# Fitting an antibody to a bacterial cold-shock domain

Exposed aromatic rings lie among charged side chains on this bacterial cold-shock domain (CSD) protein, so a binder must cover nonpolar surface while accommodating charges that prefer water.

Target sequence: MKGTVKWYDRVKGYGFLQTEDQKDIFIHRSGLEVPHTELETGQVVEFEIEMREKGPVAIKVRRVD

Starting antibody Fv: VH: QVQLVQSGAEVKKPGSSVKVSCKASGGSLRDYLVSWVRQAPGQGLEWMGWIIPYPSKANYAQKFQGRVIITADESSNTAYMELNSLKSEDTAVYYCAKGDNLEDFWEDEEDEDEDDIWGQGTMVTVSS VL: DIVLTQTPLSLPVSLGDQASISCRSSQSPLDPFDFLDPHWYLQKPGQSPKLLIYKGSKRASGVPDRFSGSGSGTDFTLKISRVEAEDLGVYFCSQSQWLRPMTFGAGTKLELK

Backbone model:
Amino acid sequence: MKGTVKWYDRVKGYGFLQTEDQKDIFIHRSGLEVPHTELETGQVVEFEIEMREKGPVAIKVRRVD
Amino acid sequence: QVQLVQSGAEVKKPGSSVKVSCKASGGSLRDYLVSWVRQAPGQGLEWMGWIIPYPSKANYAQKFQGRVIITADESSNTAYMELNSLKSEDTAVYYCAKGDNLEDFWEDEEDEDEDDIWGQGTMVTVSS
Amino acid sequence: DIVLTQTPLSLPVSLGDQASISCRSSQSPLDPFDFLDPHWYLQKPGQSPKLLIYKGSKRASGVPDRFSGSGSGTDFTLKISRVEAEDLGVYFCSQSQWLRPMTFGAGTKLELK
């Protein structure tokens, strides 16, 4: 699915994406398809959602240039 | 062990503002979600918002959007909730609560000693 | 928005009774963003709420095993197998999906007959 980067903190290695229907989804650096991919506010991304015990998380996150 | 200590009771006039502090001891707030919840006399619990203290990202309940400001000061290990344009219906006990460690959510590890730590509450009375 | 409906709102008991409190969520189990197992809190007079049960059925540290949580989908139950005097107060169910708005039920007052 597609969404945008809401915010991402490079020091903490986590942040939030926003889905097209305006739901926030958690992203941790280990959910990046390519390690160390830089995520910036407003950037368009593609990702999948994985349900975990504490809630949904984004995985296989990649930039869409 | 983390403890949350809130500022003392306040009496306010309608139209003024209040800022309640929530100081942690025995651990840092930096890595924890901090929620603010209020309770009017004889009523239930109402969520106002939360903050992720680092990198200082707040989220507010729609009812309070535009009237509430939630902040954190890492150097004093203190979270704050400011409520503006006070009305008599804002009379309540205001609580801060520390949730789970944010870094544990990705690891998907069950915290077997799950602790929601709540402050003692701050009574705010709004009257003419 | 999630609405939690607790029943009953008042539960008179005698000490030693079993007690059962229900919490129904307006959240649809078909939406994966809205699925959540509730927490249960006890608030005694003049005190902050204390967590009893998290994620539907797990007891918080120090909570006696006479407290149990169960349920699935949108219907959840807190049970007390033998009510003691220290169990009196107001019980709240709460749903919070990770980093989403918290929602509380209206509360159930457990009180002596």
């Amino acid at each position: 699915m597609k969404g945008t980067v809401k915010w991402y903190d490079r020091v903490k290695g986590y942040g939030f994406l926003q889905t097209e229907d305006q739901k926030d989804i958690f992203i941790h650096r280990s959910g990046l398809e390519v390690p160390h991919t830089e995520l910036e506010t407003g950037q368009v991304v593609e990702f999948e959602i994985e349900m975990r015990e504490k809630g949904p998380v984004a995985i296989k996150v990649r930039r869409v240039d | 062990q983390v403890q949350l200590v809130q500022s003392g009771a306040e009496v306010k006039k309608p139209g003024s503002s209040v800022k309640v502090s929530c100081k942690a001891s025995g651990g840092s707030l930096r890595d924890y979600l901090v929620s603010w919840v209020r309770q009017a006399p004889g009523q239930g619990l109402e969520w106002m918002g939360w903050i992720i203290p680092y990198p200082s990202k707040a989220n507010y309940a729609q009812k309070f959007q535009g009237r509430v400001i939630i902040t954190a000061d890492e150097s004093s290990n203190t979270a704050y909730m400011e409520l503006n344009s006070l009305k008599s219906e804002d009379t309540a006990v205001y609580y801060c609560a520390k949730g789970d460690n944010l870094e544990d959510f990705w690891e998907d590890e069950e915290d077997e000693d799950e602790d929601d730590i709540w402050g003692q509450g701050t009574m705010v009375t709004v009257s003419s | 928005d999630i609405v939690l409906t607790q029943t009953p709102l008042s539960l008179p008991v005698s000490l030693g009774d079993q007690a059962s409190i229900s919490c129904r969520s307006s959240q649809s189990p078909l939406d994966p963003f809205d699925f959540l197992d509730p927490h249960w809190y006890l608030q005694k007079p003049g005190q902050s709420p204390k967590l009893l049960i998290y994620k539907g059925s797990k007891r918080a540290s120090g909570v006696p095993d006479r407290f149990s949580g169960s349920g699935s989908g949108t219907d959840f139950t807190l049970k007390i197998s033998r009510v003691e005097a220290e169990d009196l107060g107001v019980y709240f169910c709460s749903q919070s999906q990770w980093l989403r708005p918290m929602t509380f039920g209206a509360g159930t007052k457990l009180e002596l007959k």

All structures are modelled, and every effect on binding is a computational judgment of the predicted interface, not a measurement. Numbering is sequential along each chain. Antibody residues are marked heavy or light, and unmarked residues belong to the target. The parent is the best design so far.

## 1. Light p.Pro32Lys, p.Asp34Asn and p.Leu99Met

Light Pro32 rests on Met51, light Asp34 grazes Lys23, and light Leu99 lies against Phe16. The mutant comes out level in the prediction, so the starting design stays. Light Lys32 only brushes Met1, Ile49 and Met51, and the other two positions lose steady contact, suggesting that the original contacts contribute little here.

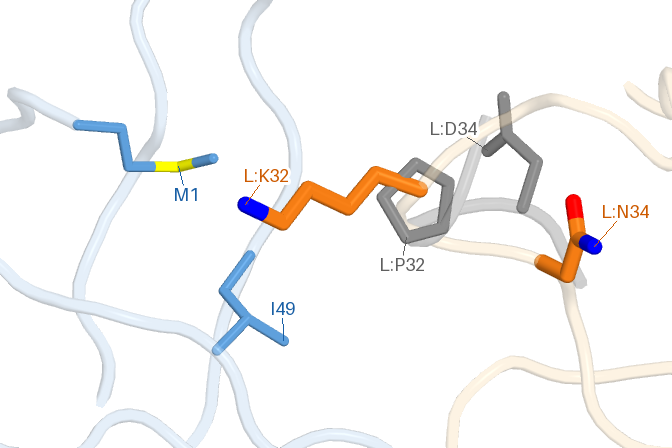
Light p.Pro32Lys and p.Asp34Asn near Met1 and Ile49, with the parent overlaid on the new pose, old side chains gray, new ones orange and target residues blue. These views use one predicted model apiece and draw its polar contacts as dashes; only those that persist from model to model count as bonds in the text.

## 2. Heavy p.Lys57Met

Heavy Lys57, in CDR-H2, leans on Trp7. This mutant is expected to be a stronger binder and becomes the parent. Methionine keeps Trp7 and adds Lys6, Phe16 and Asp24, while heavy Ile52 moves from Trp7 to Phe16. A flexible, uncharged chain probably fits this aromatic patch while avoiding repulsion from Lys6.

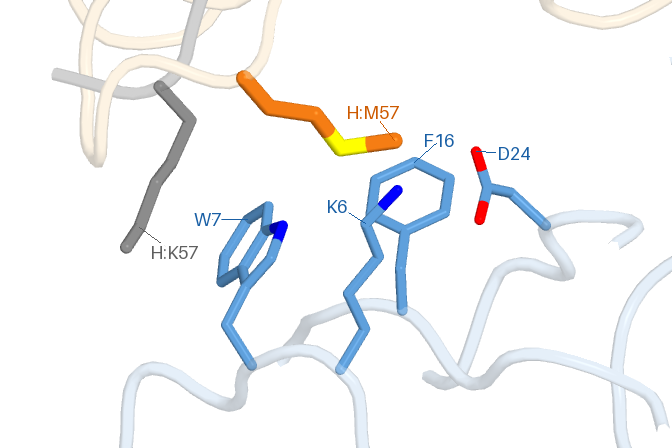
Heavy p.Lys57Met beside Lys6, Trp7, Phe16 and Asp24.

## 3. Heavy p.Glu107Ser; light p.Ala60Gln and p.Trp98Tyr

Light Trp98, in CDR-L3, covers Phe16, Phe26, Gly55 and Pro56; the other two residues have no stable contact. The mutant outperforms the parent in silico, and all three substitutions carry forward. Light Tyr98 hydrogen-bonds to the backbone of Phe26 and Pro56, heavy Ser107 skims Arg52 and Glu53, and light Gln60 stays clear. The new bonds are a plausible cause, though the tyrosine is not tested alone.

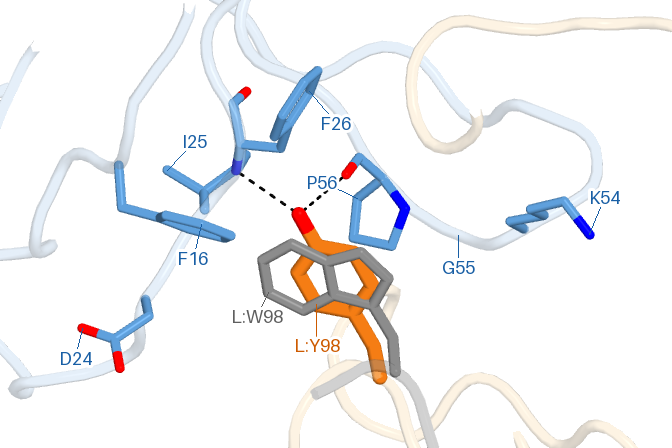
Light p.Trp98Tyr among Phe16, Ile25, Phe26, Gly55 and Pro56.

## 4. Heavy p.Phe105Leu; light p.Phe33Leu

Heavy Phe105 touches Phe26 and Lys54, while light Phe33 nestles among Lys23, Ile25, Ile49 and Pro56. Predicted binding is essentially unchanged, and the parent stays. Heavy Leu105 gives up Lys54 and light Leu33 gives up Ile25, but the leucines apparently preserve enough nonpolar contact.

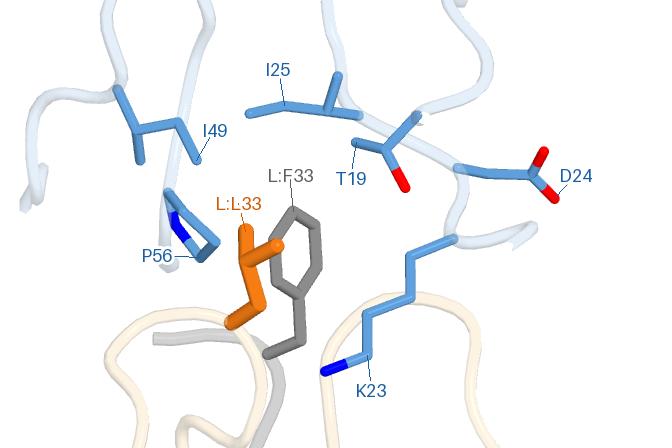
Light p.Phe33Leu with Lys23, Ile25, Ile49 and Pro56.

## 5. Heavy p.Arg30Phe and p.Asp100Gly; light p.Phe35Tyr

Heavy Arg30 forms a salt bridge with Asp9 near Lys12, heavy Asp100 forms one with Lys54, and light Phe35 meets Met51. The combination is predicted to diminish binding and is dropped. Heavy Phe30 makes a backbone hydrogen bond to Lys12 and light Tyr35 adds Gly55, but both salt bridges vanish, which may outweigh those gains.

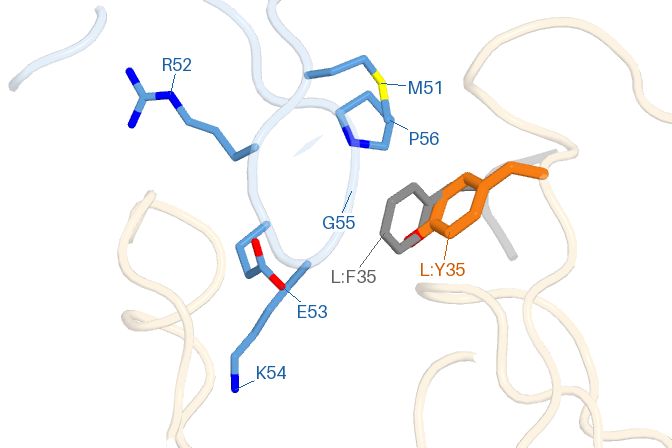
Light p.Phe35Tyr along the target stretch from Met51 to Pro56.

## 6. Heavy p.Trp106Glu and p.Glu110Pro; light p.Phe33Leu

In CDR-H3, heavy Trp106 sits against His28, Ser30, Gly31, Arg52, Val57 and Ile59, and heavy Glu110 lies near Glu53. Light Phe33 occupies the patch around Ile25. The mutant falls far behind in the prediction and is not kept. The pose shifts, heavy Glu106 merely grazes Arg52, and heavy Pro110 has no steady partner. Light Leu33 retains its patch, leaving the lost tryptophan as the likeliest cause.

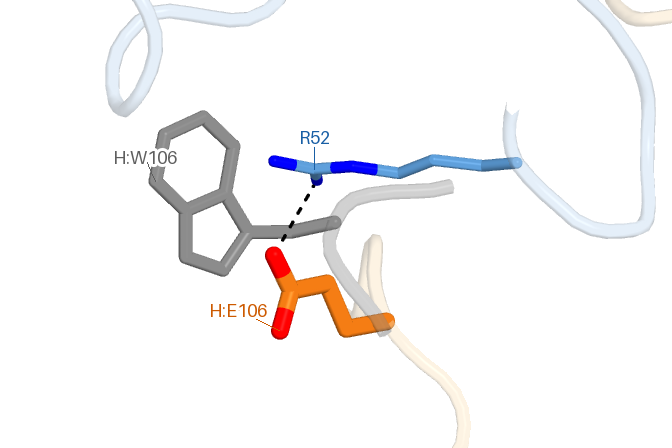
Heavy p.Trp106Glu near Arg52, with the parent overlaid on the new pose.

## 7. Heavy p.Phe105Leu and p.Glu109Asp

Heavy Phe105 contacts Phe26 and Lys54, and heavy Glu109 just reaches Glu53. Together the substitutions are predicted to boost binding, giving a new parent. Heavy Leu105 keeps only Phe26, and heavy Asp109 still just reaches Glu53. The contacts do not explain the gain, and the same leucine accompanies a level result in mutant 4, so neither substitution earns sole credit.

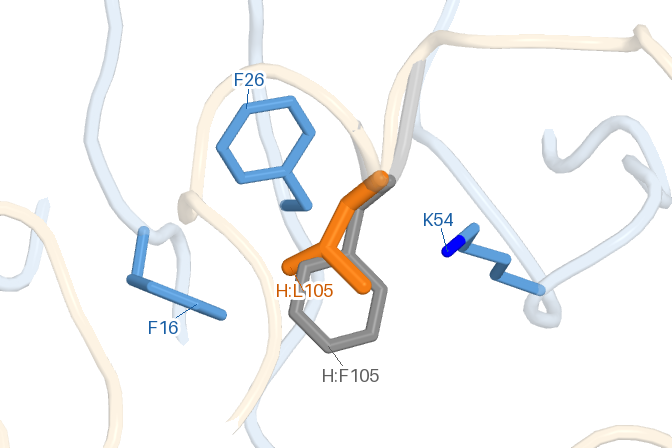
Heavy p.Phe105Leu with Phe16, Phe26 and Lys54.

## 8. Heavy p.Ile52Asp and p.Trp106His; light p.Phe33Gln

Heavy Ile52 rests on Phe16, heavy Trp106 spans the surface around His28 and Val57, and light Phe33 covers the Ile25 patch. The mutant underperforms severely in silico and is discarded. It cannot be placed reliably on the target, so its contacts are unknown. Making three hydrophobic side chains more polar at once probably removes too much packing.

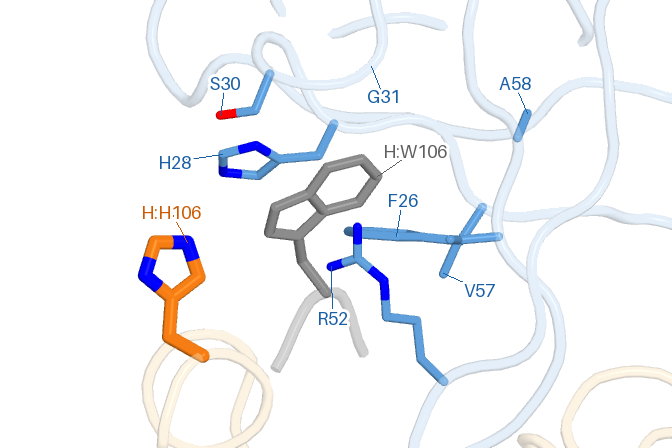
Heavy p.Trp106His near His28, Ser30, Arg52 and Val57, with the mutant laid onto the parent's pose.

## 9. Heavy p.Asp31Trp, p.Met57Tyr and p.Asp108Asn

Heavy Asp31 pairs with Lys12 and hydrogen-bonds to Tyr14, heavy Met57 covers the Trp7 patch, and heavy Asp108 touches Arg52. This mutant is expected to be a much weaker binder, so the parent stands. Heavy Trp31 keeps both neighbors without the polar bonds, and heavy Asn108 bonds to the Glu53 backbone. Heavy Tyr57 hydrogen-bonds to Lys6 and Asp24 but leaves Trp7 and Phe16. The lost salt bridge and lost aromatic contacts could both contribute.

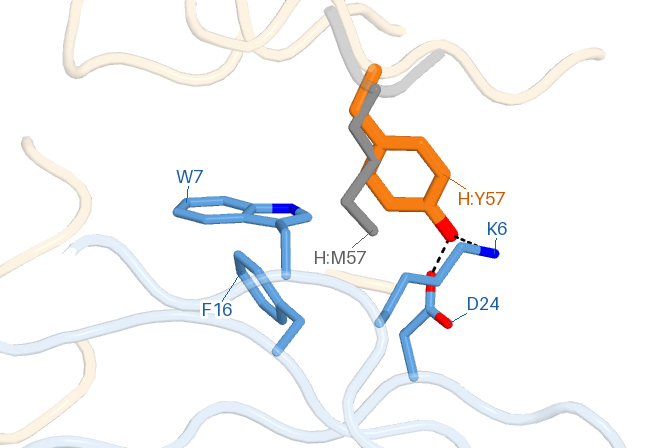
Heavy p.Met57Tyr beside Lys6, Trp7, Phe16 and Asp24.

## 10. Heavy p.Tyr54Phe and p.Asp100Ser; light p.Phe35Glu

Heavy Tyr54 brushes Trp7 and Asp9, heavy Asp100 pairs with Lys54, and light Phe35 lies over Lys54 and Gly55. The mutant comes out behind in the prediction and is set aside. Heavy Phe54 changes little, heavy Ser100 trades the salt bridge for a hydrogen bond, and light Glu35 scarcely reaches the target. As in mutant 5, losing the charge opposite Lys54 may matter.

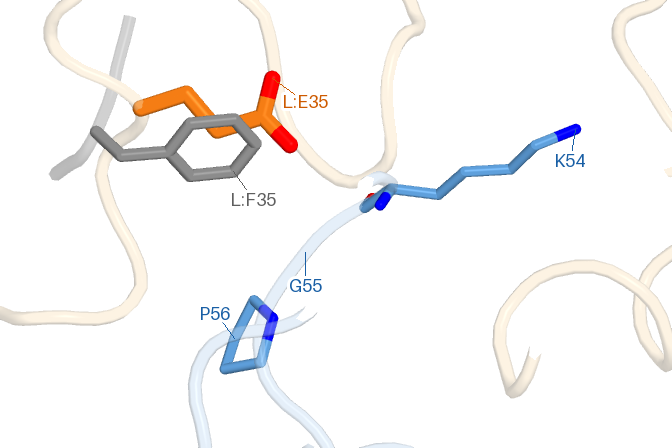
Light p.Phe35Glu near Lys54, Gly55 and Pro56.

## 11. Heavy p.Trp106Glu

Besides its broad packing around His28 and Val57, heavy Trp106 makes a backbone hydrogen bond to Arg52. The substitution is predicted to diminish binding sharply and is rejected. Glutamate finds no lasting contact, and the pose shifts. Tested alone, it shows the weight of this position, where a smaller, charged group presumably cannot replace the indole's surface.

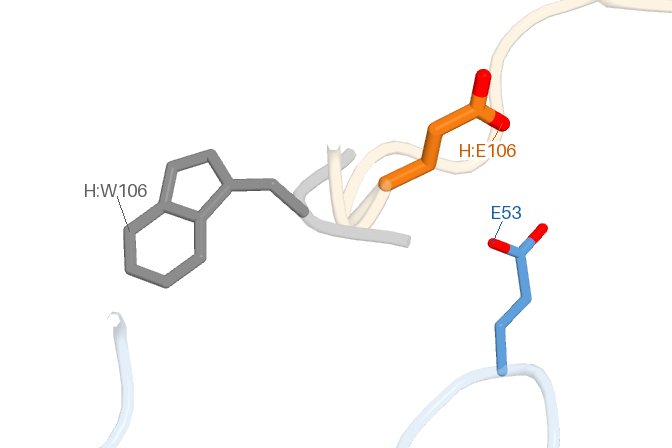
Heavy p.Trp106Glu and Glu53, with the parent overlaid on the new pose.

## 12. Heavy p.Pro55Ala; light p.Arg100Gln

Heavy Pro55 sits on Trp7, whereas light Arg100 has no stable contact in the parent. The mutant underperforms by a wide margin in silico and is dropped. Heavy Ala55 still meets Trp7, and light Gln100 bonds to the Asp24 backbone. However, heavy Met57 loses Trp7 and Asp24, so the damage may be indirect.

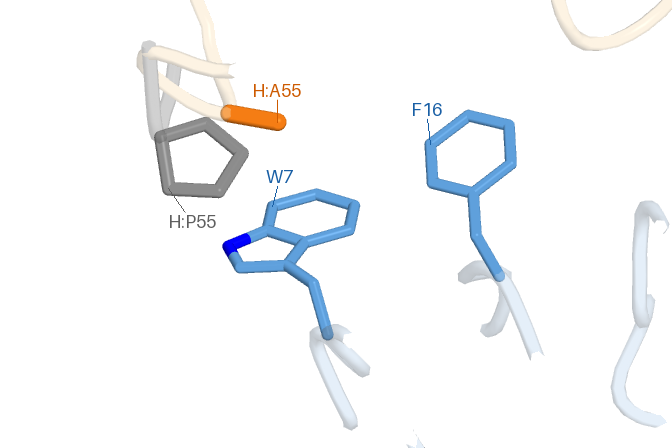
Heavy p.Pro55Ala with Trp7 and Phe16.

## 13. Heavy p.Arg30Ser and p.Glu103Asp

Heavy Arg30 lies near the similarly charged Lys12. Heavy Glu103 touches Tyr14, hydrogen-bonds to His28 and forms a salt bridge with Arg29. A weaker binder is expected, and the parent remains. Heavy Ser30 gains a backbone hydrogen bond to Lys12, but heavy Asp103 keeps only Tyr14, probably being too short for the rest. Heavy Asp31 also loses its bond to Tyr14.

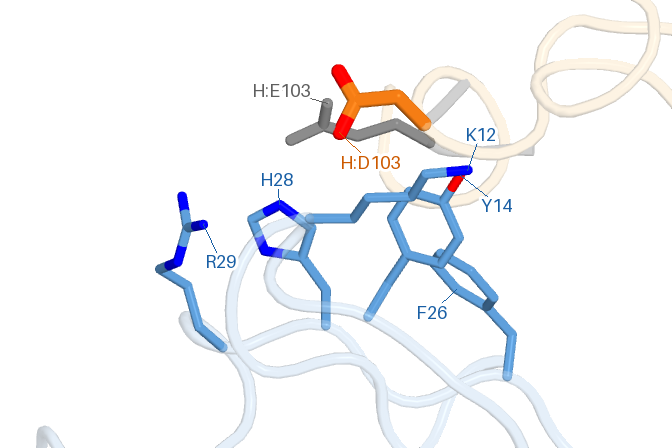
Heavy p.Glu103Asp near Tyr14, His28 and Arg29.

## 14. Heavy p.Pro55Ala

Heavy Pro55, against Trp7, now changes alone. The mutant comes out behind in the prediction and is not retained. Alanine keeps Trp7 and heavy Tyr54 gains contacts with Trp7 and Asp9, so contacts do not explain the loss; proline may help shape the loop. The larger drop in mutant 12 suggests an added cost from light p.Arg100Gln.

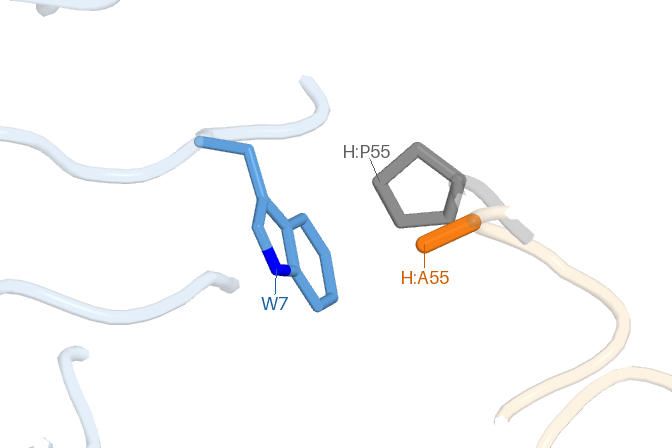
Heavy p.Pro55Ala beside Trp7.

## 15. Heavy p.Asp108Ser and p.Glu110Leu

Heavy Asp108 leans on Arg52, and heavy Glu110 touches Glu53 despite their like charges. The pair underperforms in silico, leaving the parent in place. Heavy Leu110 meets Glu53 without that repulsion, but heavy Ser108 leaves Arg52 and only skims Glu53. Losing acidic groups near Arg52 and Lys54 may cost more than the relief gains.

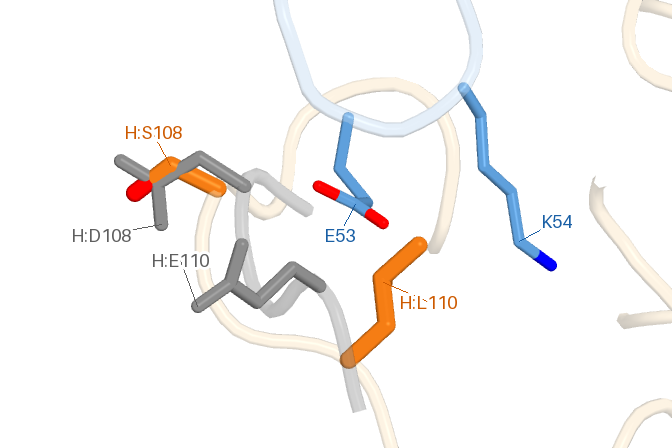
Heavy p.Glu110Leu and p.Asp108Ser near Glu53 and Lys54, with the parent overlaid on the new pose.

## What the target wants from a binder

Mutant 7 is the best overall and comes out far ahead of the start in the prediction, with a moderately confident interface. It carries heavy p.Lys57Met, p.Phe105Leu, p.Glu107Ser and p.Glu109Asp, plus light p.Ala60Gln and p.Trp98Tyr.

Final sequence: VH: QVQLVQSGAEVKKPGSSVKVSCKASGGSLRDYLVSWVRQAPGQGLEWMGWIIPYPSMANYAQKFQGRVIITADESSNTAYMELNSLKSEDTAVYYCAKGDNLEDLWSDDEDEDEDDIWGQGTMVTVSS VL: DIVLTQTPLSLPVSLGDQASISCRSSQSPLDPFDFLDPHWYLQKPGQSPKLLIYKGSKRQSGVPDRFSGSGSGTDFTLKISRVEAEDLGVYFCSQSQYLRPMTFGAGTKLELK

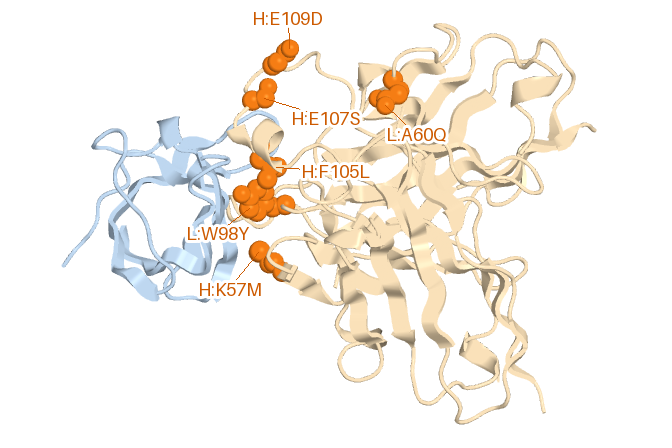
The final complex, with the target pale blue, the antibody pale orange and substituted side chains as orange spheres.

Single substitutions give the firmest guidance. The predictions favor a broad tryptophan at heavy 106, a flexible methionine at heavy 57 over Trp7 and Phe16, and proline at heavy 55.

Less certainly, the combined mutants favor a tyrosine at light 98 that reaches the target backbone, and nonpolar side chains at heavy 52, heavy 105, light 33 and light 35. Around these, the predictions prefer aspartates at heavy 31 and heavy 100 facing Lys12 and Lys54, and a full-length glutamate at heavy 103 reaching His28 and Arg29. They argue against making the hydrophobic anchors polar, or giving up these salt bridges for extra bulk or a neutral hydrogen bond.